The target is a plasmid stabilization protein from Flavobacteriaceae. Its binding site is mostly helical, with contributions from an N-terminal strand and nearby loops, and the design that faces it is a 91-residue helical minibinder.

Target sequence: MSEVKKIIWTSEAKNQLKTIFNYYKERSVQGANNLKNDILEVTGKVHFREQYQKDEIEPEYRKIIIRNYKILYREEDLIVYIIKVISIKRDFTSQL

Starting binder: DDQWKKYIESYRESVEKVYEELKAKGIPEADEIYELGMNGVDKIEERFEEIAKRGDNNIEAIEEWLDLILNGQEDEFGEFFEKLEKVLKKQ

The two are predicted to dock like this:
């Protein structure tokens, strides 16, 4: 069976990604461009249904680690739900 | 940088693989599903090409890239996935 999947980004994942983008928007065009390329790479990996480990903390999800990000997702039929985008190296949600 | 071209090629290959499998199963909707998938790929490719002309160091263009990645499948592939899901459930 073909492994083509519809990818749906949840509101939480979109918000997390936007928070990361907004940080780089004011500071580093290169950082923003790197984020874009990382997200493109994630969609390619999910699209071909590569086997990925379940998350140790939230085992109902699978994880992809791309450069500085952990992406949590869940599969249902032809749909992949991207649930979270978490920075491994930096907390972009900190109150300053 | 050609990262978005790899994204487009990945989708094109997937639509072709779906078509081959549907034809092998004798699914009468195979040609229609292929057309829907390739039309969606072509539309997203056109939007990526237009954004790419604005340059790599354009923060507003990068934002448009991300918005297209986050939402473009629902807009351009909706009919493709809807039709494909119906066919697969009837098996």
């Amino acid at each position: 069976m073909s492994e083509v999947k519809k990818i749906i980004w949840t509101s939480e994942a979109k918000n997390q990604l936007k928070t990361i983008f907004n940080y780089y928007k004011e500071r580093s065009v290169q950082g923003a461009n790197n984020l874009k390329n990382d997200i493109l790479e994630v969609t390619g990996k999910v699209h071909f249904r590569e086997q990925y480990q379940k998350d140790e903390i939230e085992p109902e999800y699978r994880k992809i680690i791309i450069r500085n990000y952990k992406i949590l997702y869940r599969e249902e039929d032809l749909i992949v739900y991207i649930i979270k985008v978490i920075s491994i190296k930096r907390d972009f949600t900190s109150q300053l | 940088d050609d990262q978005w071209k790899k994204y487009i090629e990945s989708y094109r290959e997937s639509v072709e693989k779906v078509y081959e499998e549907l034809k092998a199963k004798g699914i009468p909707e195979a040609d229609e599903i292929y057309e829907l998938g390739m039309n969606g790929v072509d539309k997203i490719e056109e939007r990526f090409e237009e954004i790419a002309k604005r340059g790599d160091n354009n923060i507003e263009a990068i934002e448009e890239w991300l918005d297209l990645i986050l939402n473009g499948q629902e807009d351009e592939f909706g009919e493709f996935f809807e039709k494909l899901e119906k066919v697969l459930k009837k098996q």

All structures and binding changes here come from computation, and none is a laboratory measurement.

In the starting model, binder helix 1 runs past target L40, T43 and H47. Helix 3 lies against target W9, L17, F21 and I39, and helix 4 covers target V4 to K6 and L78. Each candidate mutates the binder and is compared with the baseline, the best design so far. Its mutations carry forward only if it becomes the new baseline.

We begin with F81→W, where the phenylalanine rests against target V4, K5 and K6. Swapped into the baseline, the mutation leaves predicted binding about the same. Tryptophan meets the same residues, suggesting that the patch accepts a larger ring without rewarding it.

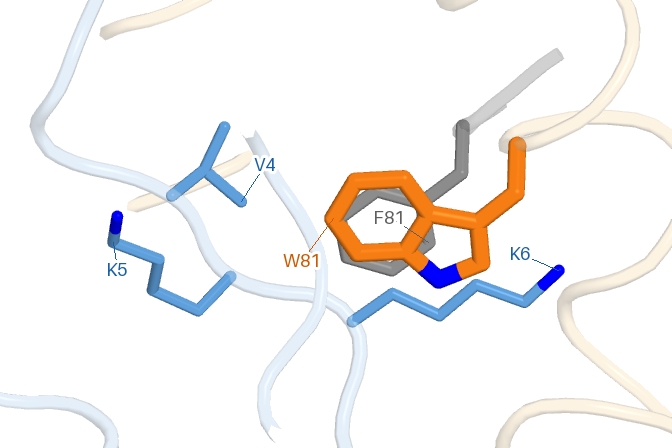
F81→W beside target V4, K5 and K6, with the old side chain in gray, the new one in orange and target residues in blue. In every panel, a dashed line is a polar contact in that particular model; the discussion ignores those that don't recur across predictions.

In S14→G + E74→A, the serine touches target V4 and hydrogen-bonds to target H47, while the glutamate grazes target K6 and I8. With both mutations, the complex is expected to form about as readily. Glycine keeps only faint contact and alanine has no lasting partner, so both old side chains seem dispensable here.

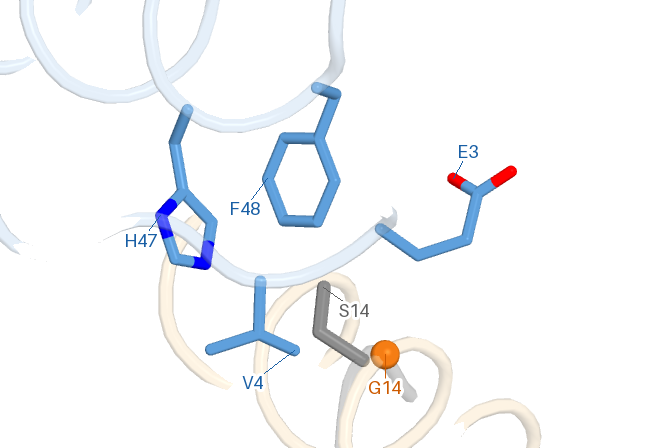
S14→G with target E3, V4, H47 and F48.

Next consider Q3→V + L70→R + F81→Y. Q3 meets target N37 and L40, L70 sits against target W9, K14 and L17, and F81 covers target V4 to K6. Taken together, the mutations appear to disfavor binding strongly, and the model cannot place the binder reliably. Arginine may be repelled by target K14, but its effect cannot be separated from the others.

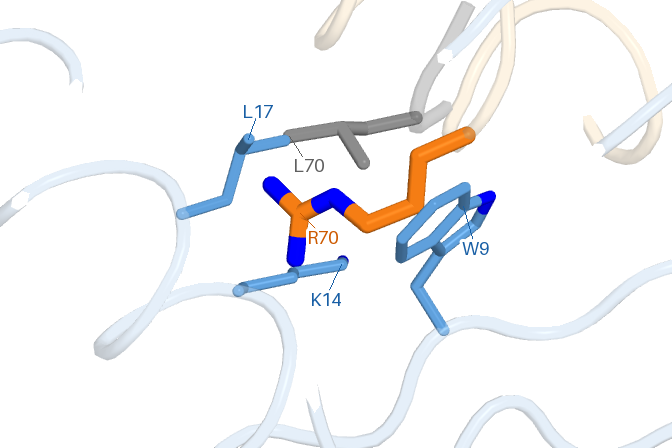
L70→R laid onto the baseline's pose, with target W9, K14 and L17.

V18→N replaces a helix 1 valine that touches target V4. This change boosts predicted binding and becomes the baseline. Asparagine only brushes target S2 and V4, while binder Y7 gains target G44 and binder S14 loses its hydrogen bond. A polar amide may suit this edge near the target's N terminus, though the contacts do not clearly explain the gain.

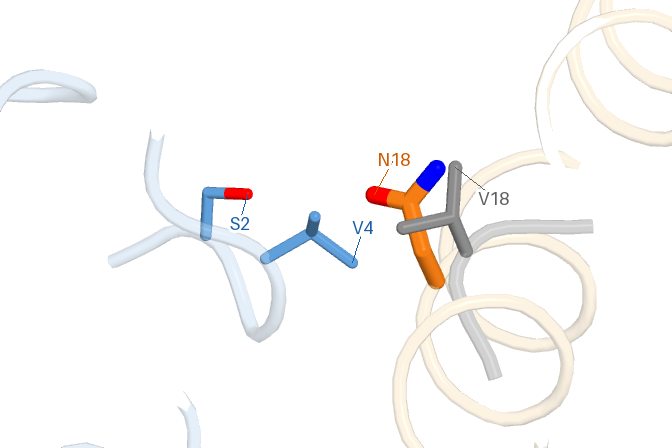
V18→N with target S2 and V4.

S10→F + I62→Y alters a serine next to target F48 and an isoleucine against target F21, A32 and N33. If the binder takes both, the complex is predicted to form less readily. F10 adds target G44 and H47, and Y62 keeps the old partners, but neighboring helix 3 contacts rearrange. The added bulk of either ring may disturb the fit.

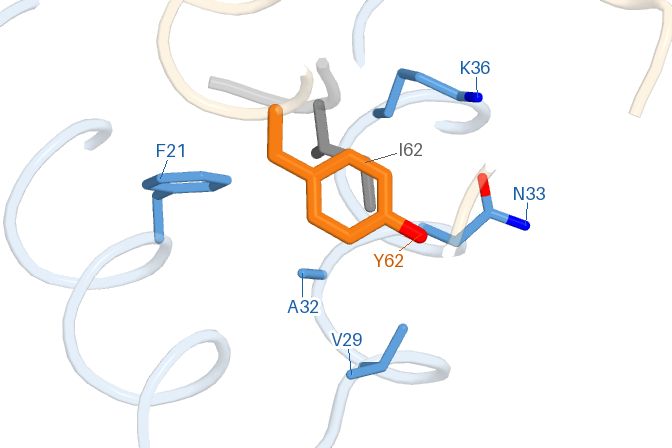
I62→Y with target F21, A32 and N33.

In Y7→Q + N57→Q + I59→L, the tyrosine spans target T43, G44 and H47, the loop asparagine touches target V29, and the isoleucine meets target F21 and K25. As a set, these appear to disfavor binding in the model. Q7 touches only target L40, Q57 hydrogen-bonds to target Q30, and L59 meets target K25 and V29. Losing the broad aromatic surface at position 7 is one plausible cause.

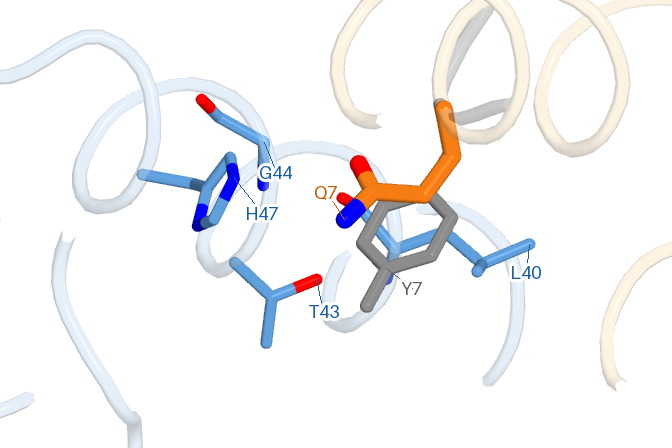
Y7→Q with target L40, T43, G44 and H47.

Y7→F + N18→V + W65→M changes that same tyrosine, the asparagine near target S2 and V4, and a helix 3 tryptophan lying against target K36. Placed in the baseline, they do not appreciably alter computed binding. F7 meets target L40 and T43, V18 regains target V4, and M65 keeps target K36. Because this undoes a helpful mutation at position 18, the other changes may be compensating.

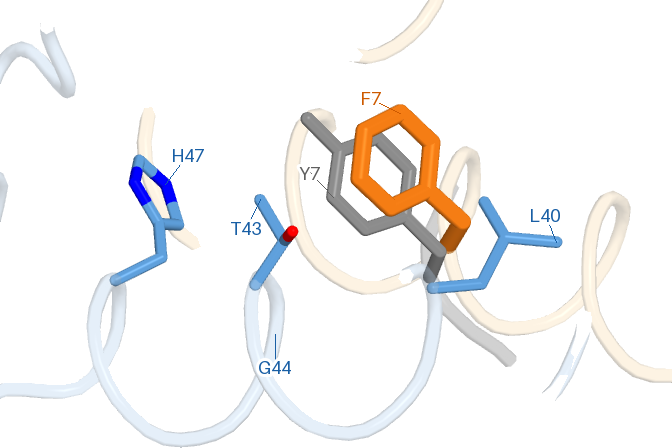
Y7→F with target L40, T43, G44 and H47.

Now take Y11→F + I59→V + E63→R. Y11 touches target H47, I59 meets target F21 and K25, and E63 touches target F21 while forming a salt bridge with target K25. With these mutations, the complex is expected to form far less readily. No dependable binding geometry emerges. Reversing a charge beside a target lysine is a reasonable suspect, although it is not tested alone.

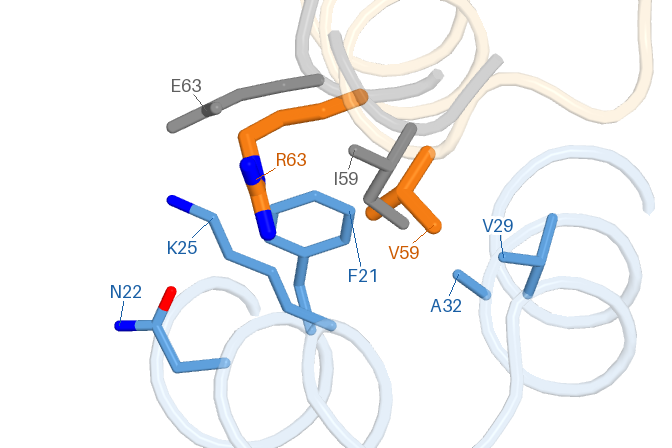
I59→V + E63→R laid onto the baseline's pose, with target F21, K25 and V29.

W65→F + L70→M + L88→W involves the tryptophan on target K36, the leucine on target W9, K14 and L17, and a helix 4 leucine on target L78. Together they appear to favor binding in the model, and all three enter the baseline. F65 keeps target K36, M70 extends to target K18, and W88 adds target D77. Flexible methionine may follow the surface more closely, but the credit belongs to the group.

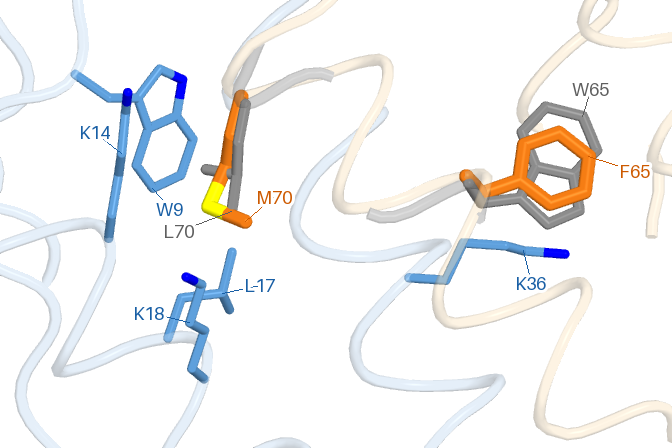
L70→M + W65→F with target W9, K14, L17, K18 and K36.

In L66→F + M70→L + F81→N, the leucine contacts target F21, K36 and I39, the methionine has the partners just described, and the phenylalanine covers target V4 to K6 and H47. Swapped into the baseline, the set greatly impairs predicted binding. F66 adds target L17 and L35, L70 loses target K18, and N81 has no stable contact. Uncovering the patch under position 81 may be costly, though crowding at 66 could contribute.

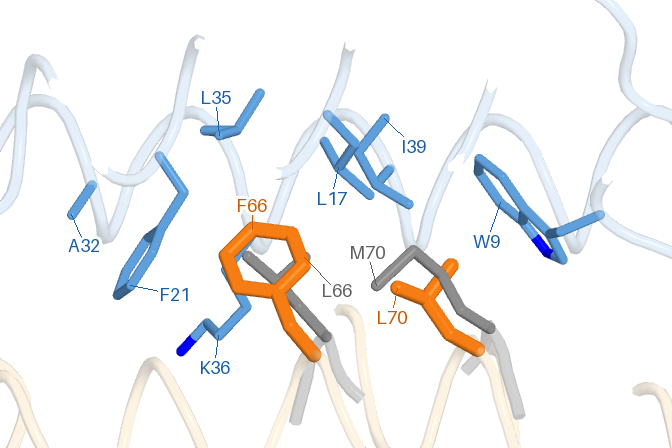
L66→F + M70→L with target W9, L17, F21, K36 and I39.

D1→E + F81→E changes a terminal aspartate with no regular target partner and that same helix 4 ring. If the binder undergoes both, the complex is predicted to form much less readily. E1 stays unengaged, E81 retains only target K6, and binder F80 loses target V4. Position 81 is the likelier cause, since a carboxylate is a poor substitute for a ring covering nonpolar atoms.

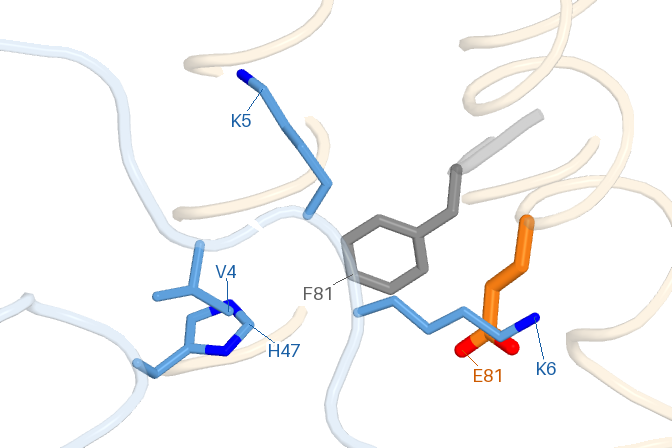
F81→E with target V4, K5, K6 and H47.

W4→G + E85→Q replaces a tryptophan against target L40 and a glutamate against target L78. Taken as a pair, they appear to disfavor modelled binding. Q85 keeps its contact, but G4 hardly reaches target L40, and other helix 1 contacts disappear. Glycine removes a large side chain and tends to destabilize helices, either of which could loosen this end of the interface.

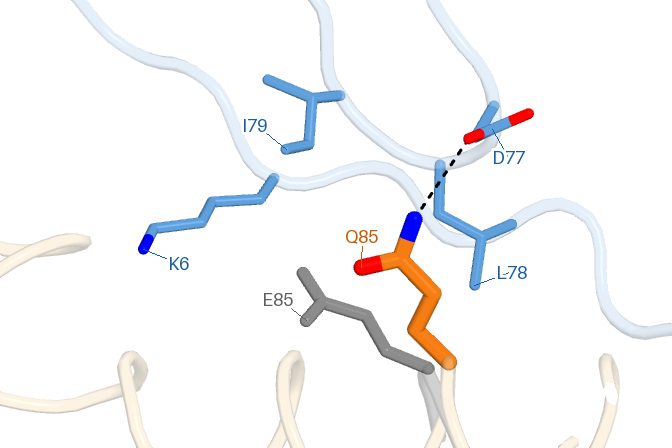
E85→Q with target K6, D77, L78 and I79.

D56→P + Q73→H changes two loop residues that lightly touch target N33 and H47, respectively. The pair boosts computed binding and joins the baseline. P56 still only grazes target N33, H73 has no steady partner, and binder S14 gains contact with target H47. Direct contacts explain little here, although proline could stiffen the loop leading into helix 3.

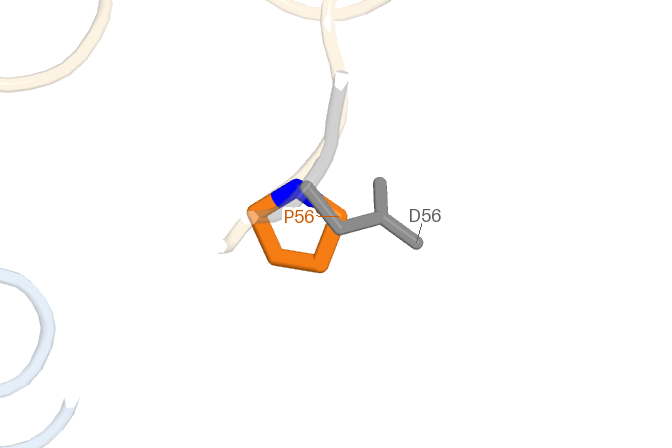
D56→P, with no target residue near enough to be drawn.

W88→E replaces the ring that now touches target M1, D77 and L78. With this mutation, the complex is expected to form about as readily. Glutamate keeps only target L78, which suggests that the ring's wider reach contributes little.

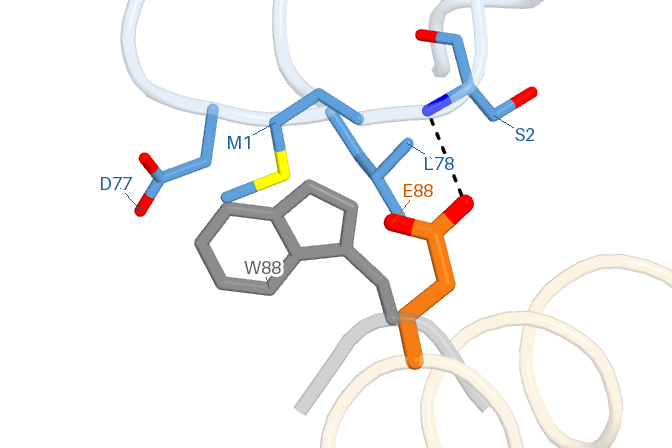
W88→E with target M1, S2, D77 and L78.

S14→D concerns a serine now nestled among target V4, H47 and F48 and hydrogen-bonded to the histidine. Taken on its own, it appears to disfavor predicted binding strongly. Aspartate trades those contacts for a salt bridge with target R49. Since glycine is tolerated in an earlier candidate, the likely problem is putting a charge in a snug, partly nonpolar spot, more than losing the hydroxyl.

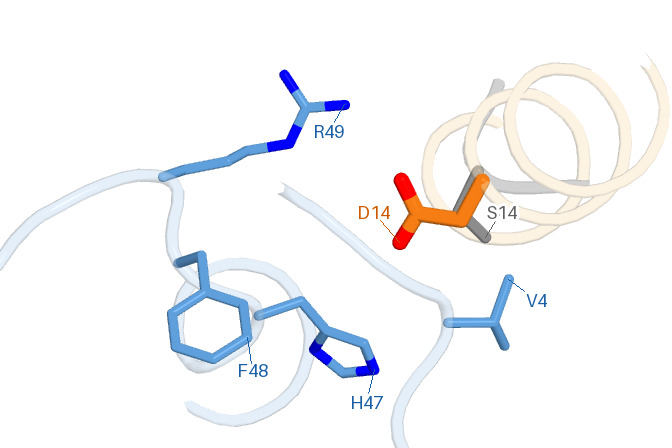
S14→D with target V4, H47, F48 and R49.

I59→L alters the helix 3 isoleucine that now contacts target K25 and V29. Swapped into the baseline, it leaves modelled binding essentially unchanged. Leucine keeps both partners, as we might expect of an isomer. This points toward Y7→Q or N57→Q as the source of the earlier loss, though the baseline has since changed.

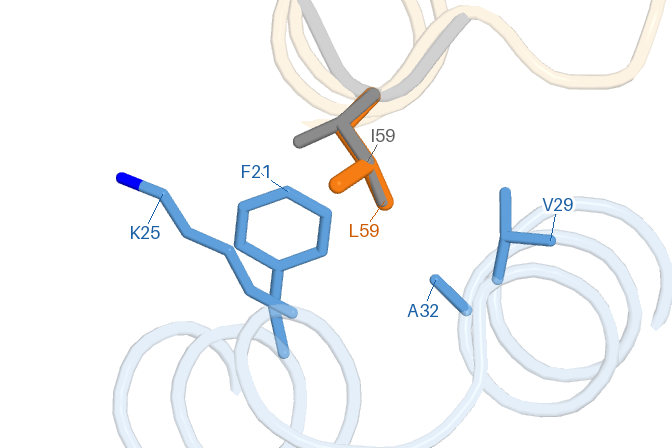
I59→L with target F21, K25, V29 and A32.

W88→L restores the starting residue where tryptophan meets target M1, D77 and L78. If the binder reverts here, the complex is predicted to form about as readily. Leucine touches only target L78. The earlier gain from W65→F + L70→M + L88→W therefore probably owes more to its helix 3 mutations.

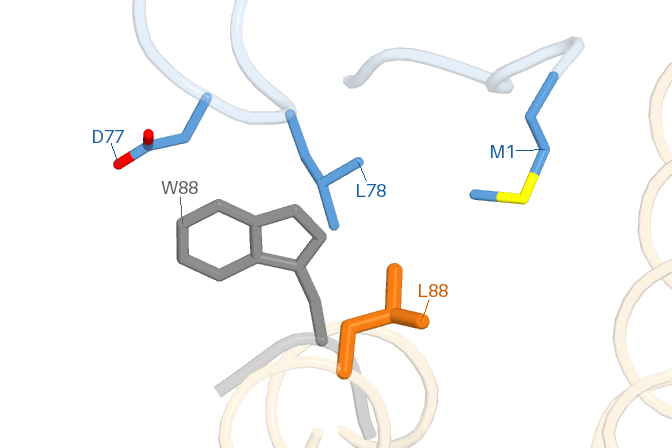
W88→L with target M1, D77 and L78.

S14→A + M70→F changes the serine among target V4, H47 and F48, and the methionine against target W9, K14, L17 and K18. Together they appear to disfavor binding in the model. A14 loses target H47, F70 loses target K18, and binder N71 no longer hydrogen-bonds to target K14. Either the rigid ring or the missing hydroxyl could be responsible.

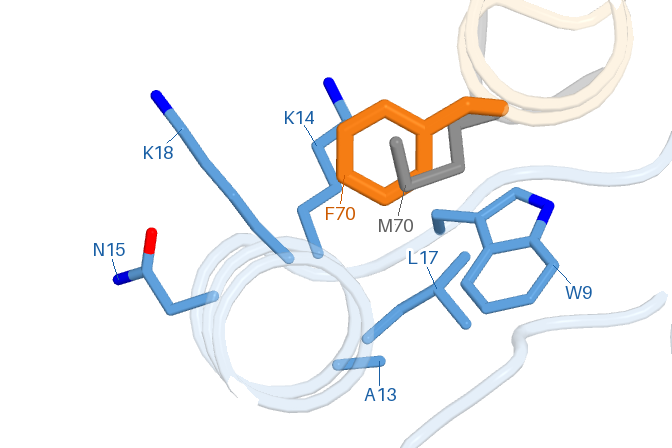
M70→F with target W9, K14, L17 and K18.

M70→E changes that methionine alone. In the baseline, it makes little difference to predicted binding. Glutamate keeps target W9 and K14 but loses target L17 and K18. The nearby target lysines may offset the lost nonpolar contact by accommodating a negative charge, although no salt bridge appears.

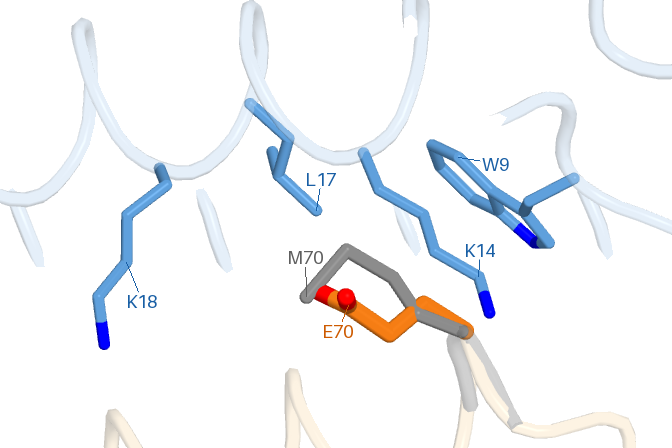
M70→E with target W9, K14, L17 and K18.

The best design overall carries V18→N + D56→P + W65→F + L70→M + Q73→H + L88→W. Its predicted binding is far better than the starting binder's, and its interface is modelled with confidence.

Final binder: DDQWKKYIESYRESVEKNYEELKAKGIPEADEIYELGMNGVDKIEERFEEIAKRGPNNIEAIEEFLDLIMNGHEDEFGEFFEKLEKVWKKQ

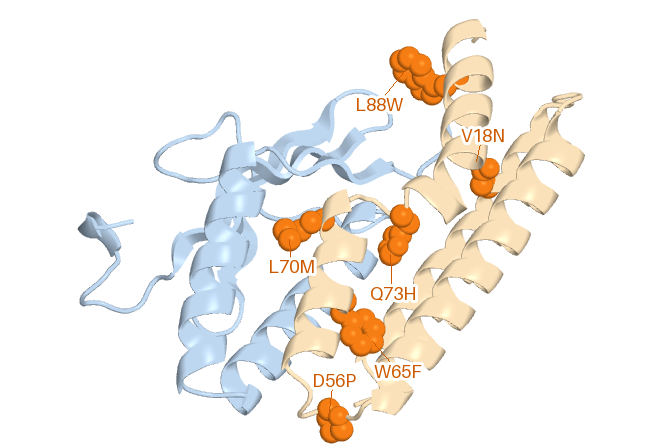
The whole final complex, with the target in pale blue, the binder in pale orange and side chains that differ from the start as orange spheres.

For this target, the predictions favor a largely nonpolar binding face with polar partners along its edges. On binder helix 3, I62, L66 and I69 cover the surface around target F21 and I39, and F65 lies against target K36. Binder E63 and D67 form salt bridges with target K18, and binder N71 hydrogen-bonds to target K14. Position 70 accepts methionine or glutamate, and 59 accepts isoleucine or leucine. Arginine at 63 or 70 and aromatic rings at 62, 66 or 70 call for caution, though each is tested only alongside other mutations.

Elsewhere on the binder, the predictions favor a hydrophobic aromatic at 81, phenylalanine or tryptophan, over target V4 to K6. On helix 1, they favor small, uncharged serine at 14, asparagine at 18 and, less certainly, rings at 4 and 7 near target L40. The loops benefit from P56 and H73 as a pair, while position 88 is permissive. The clearest things to avoid are aspartate at 14 and, judging from combined mutations, asparagine or glutamate in place of the ring at 81.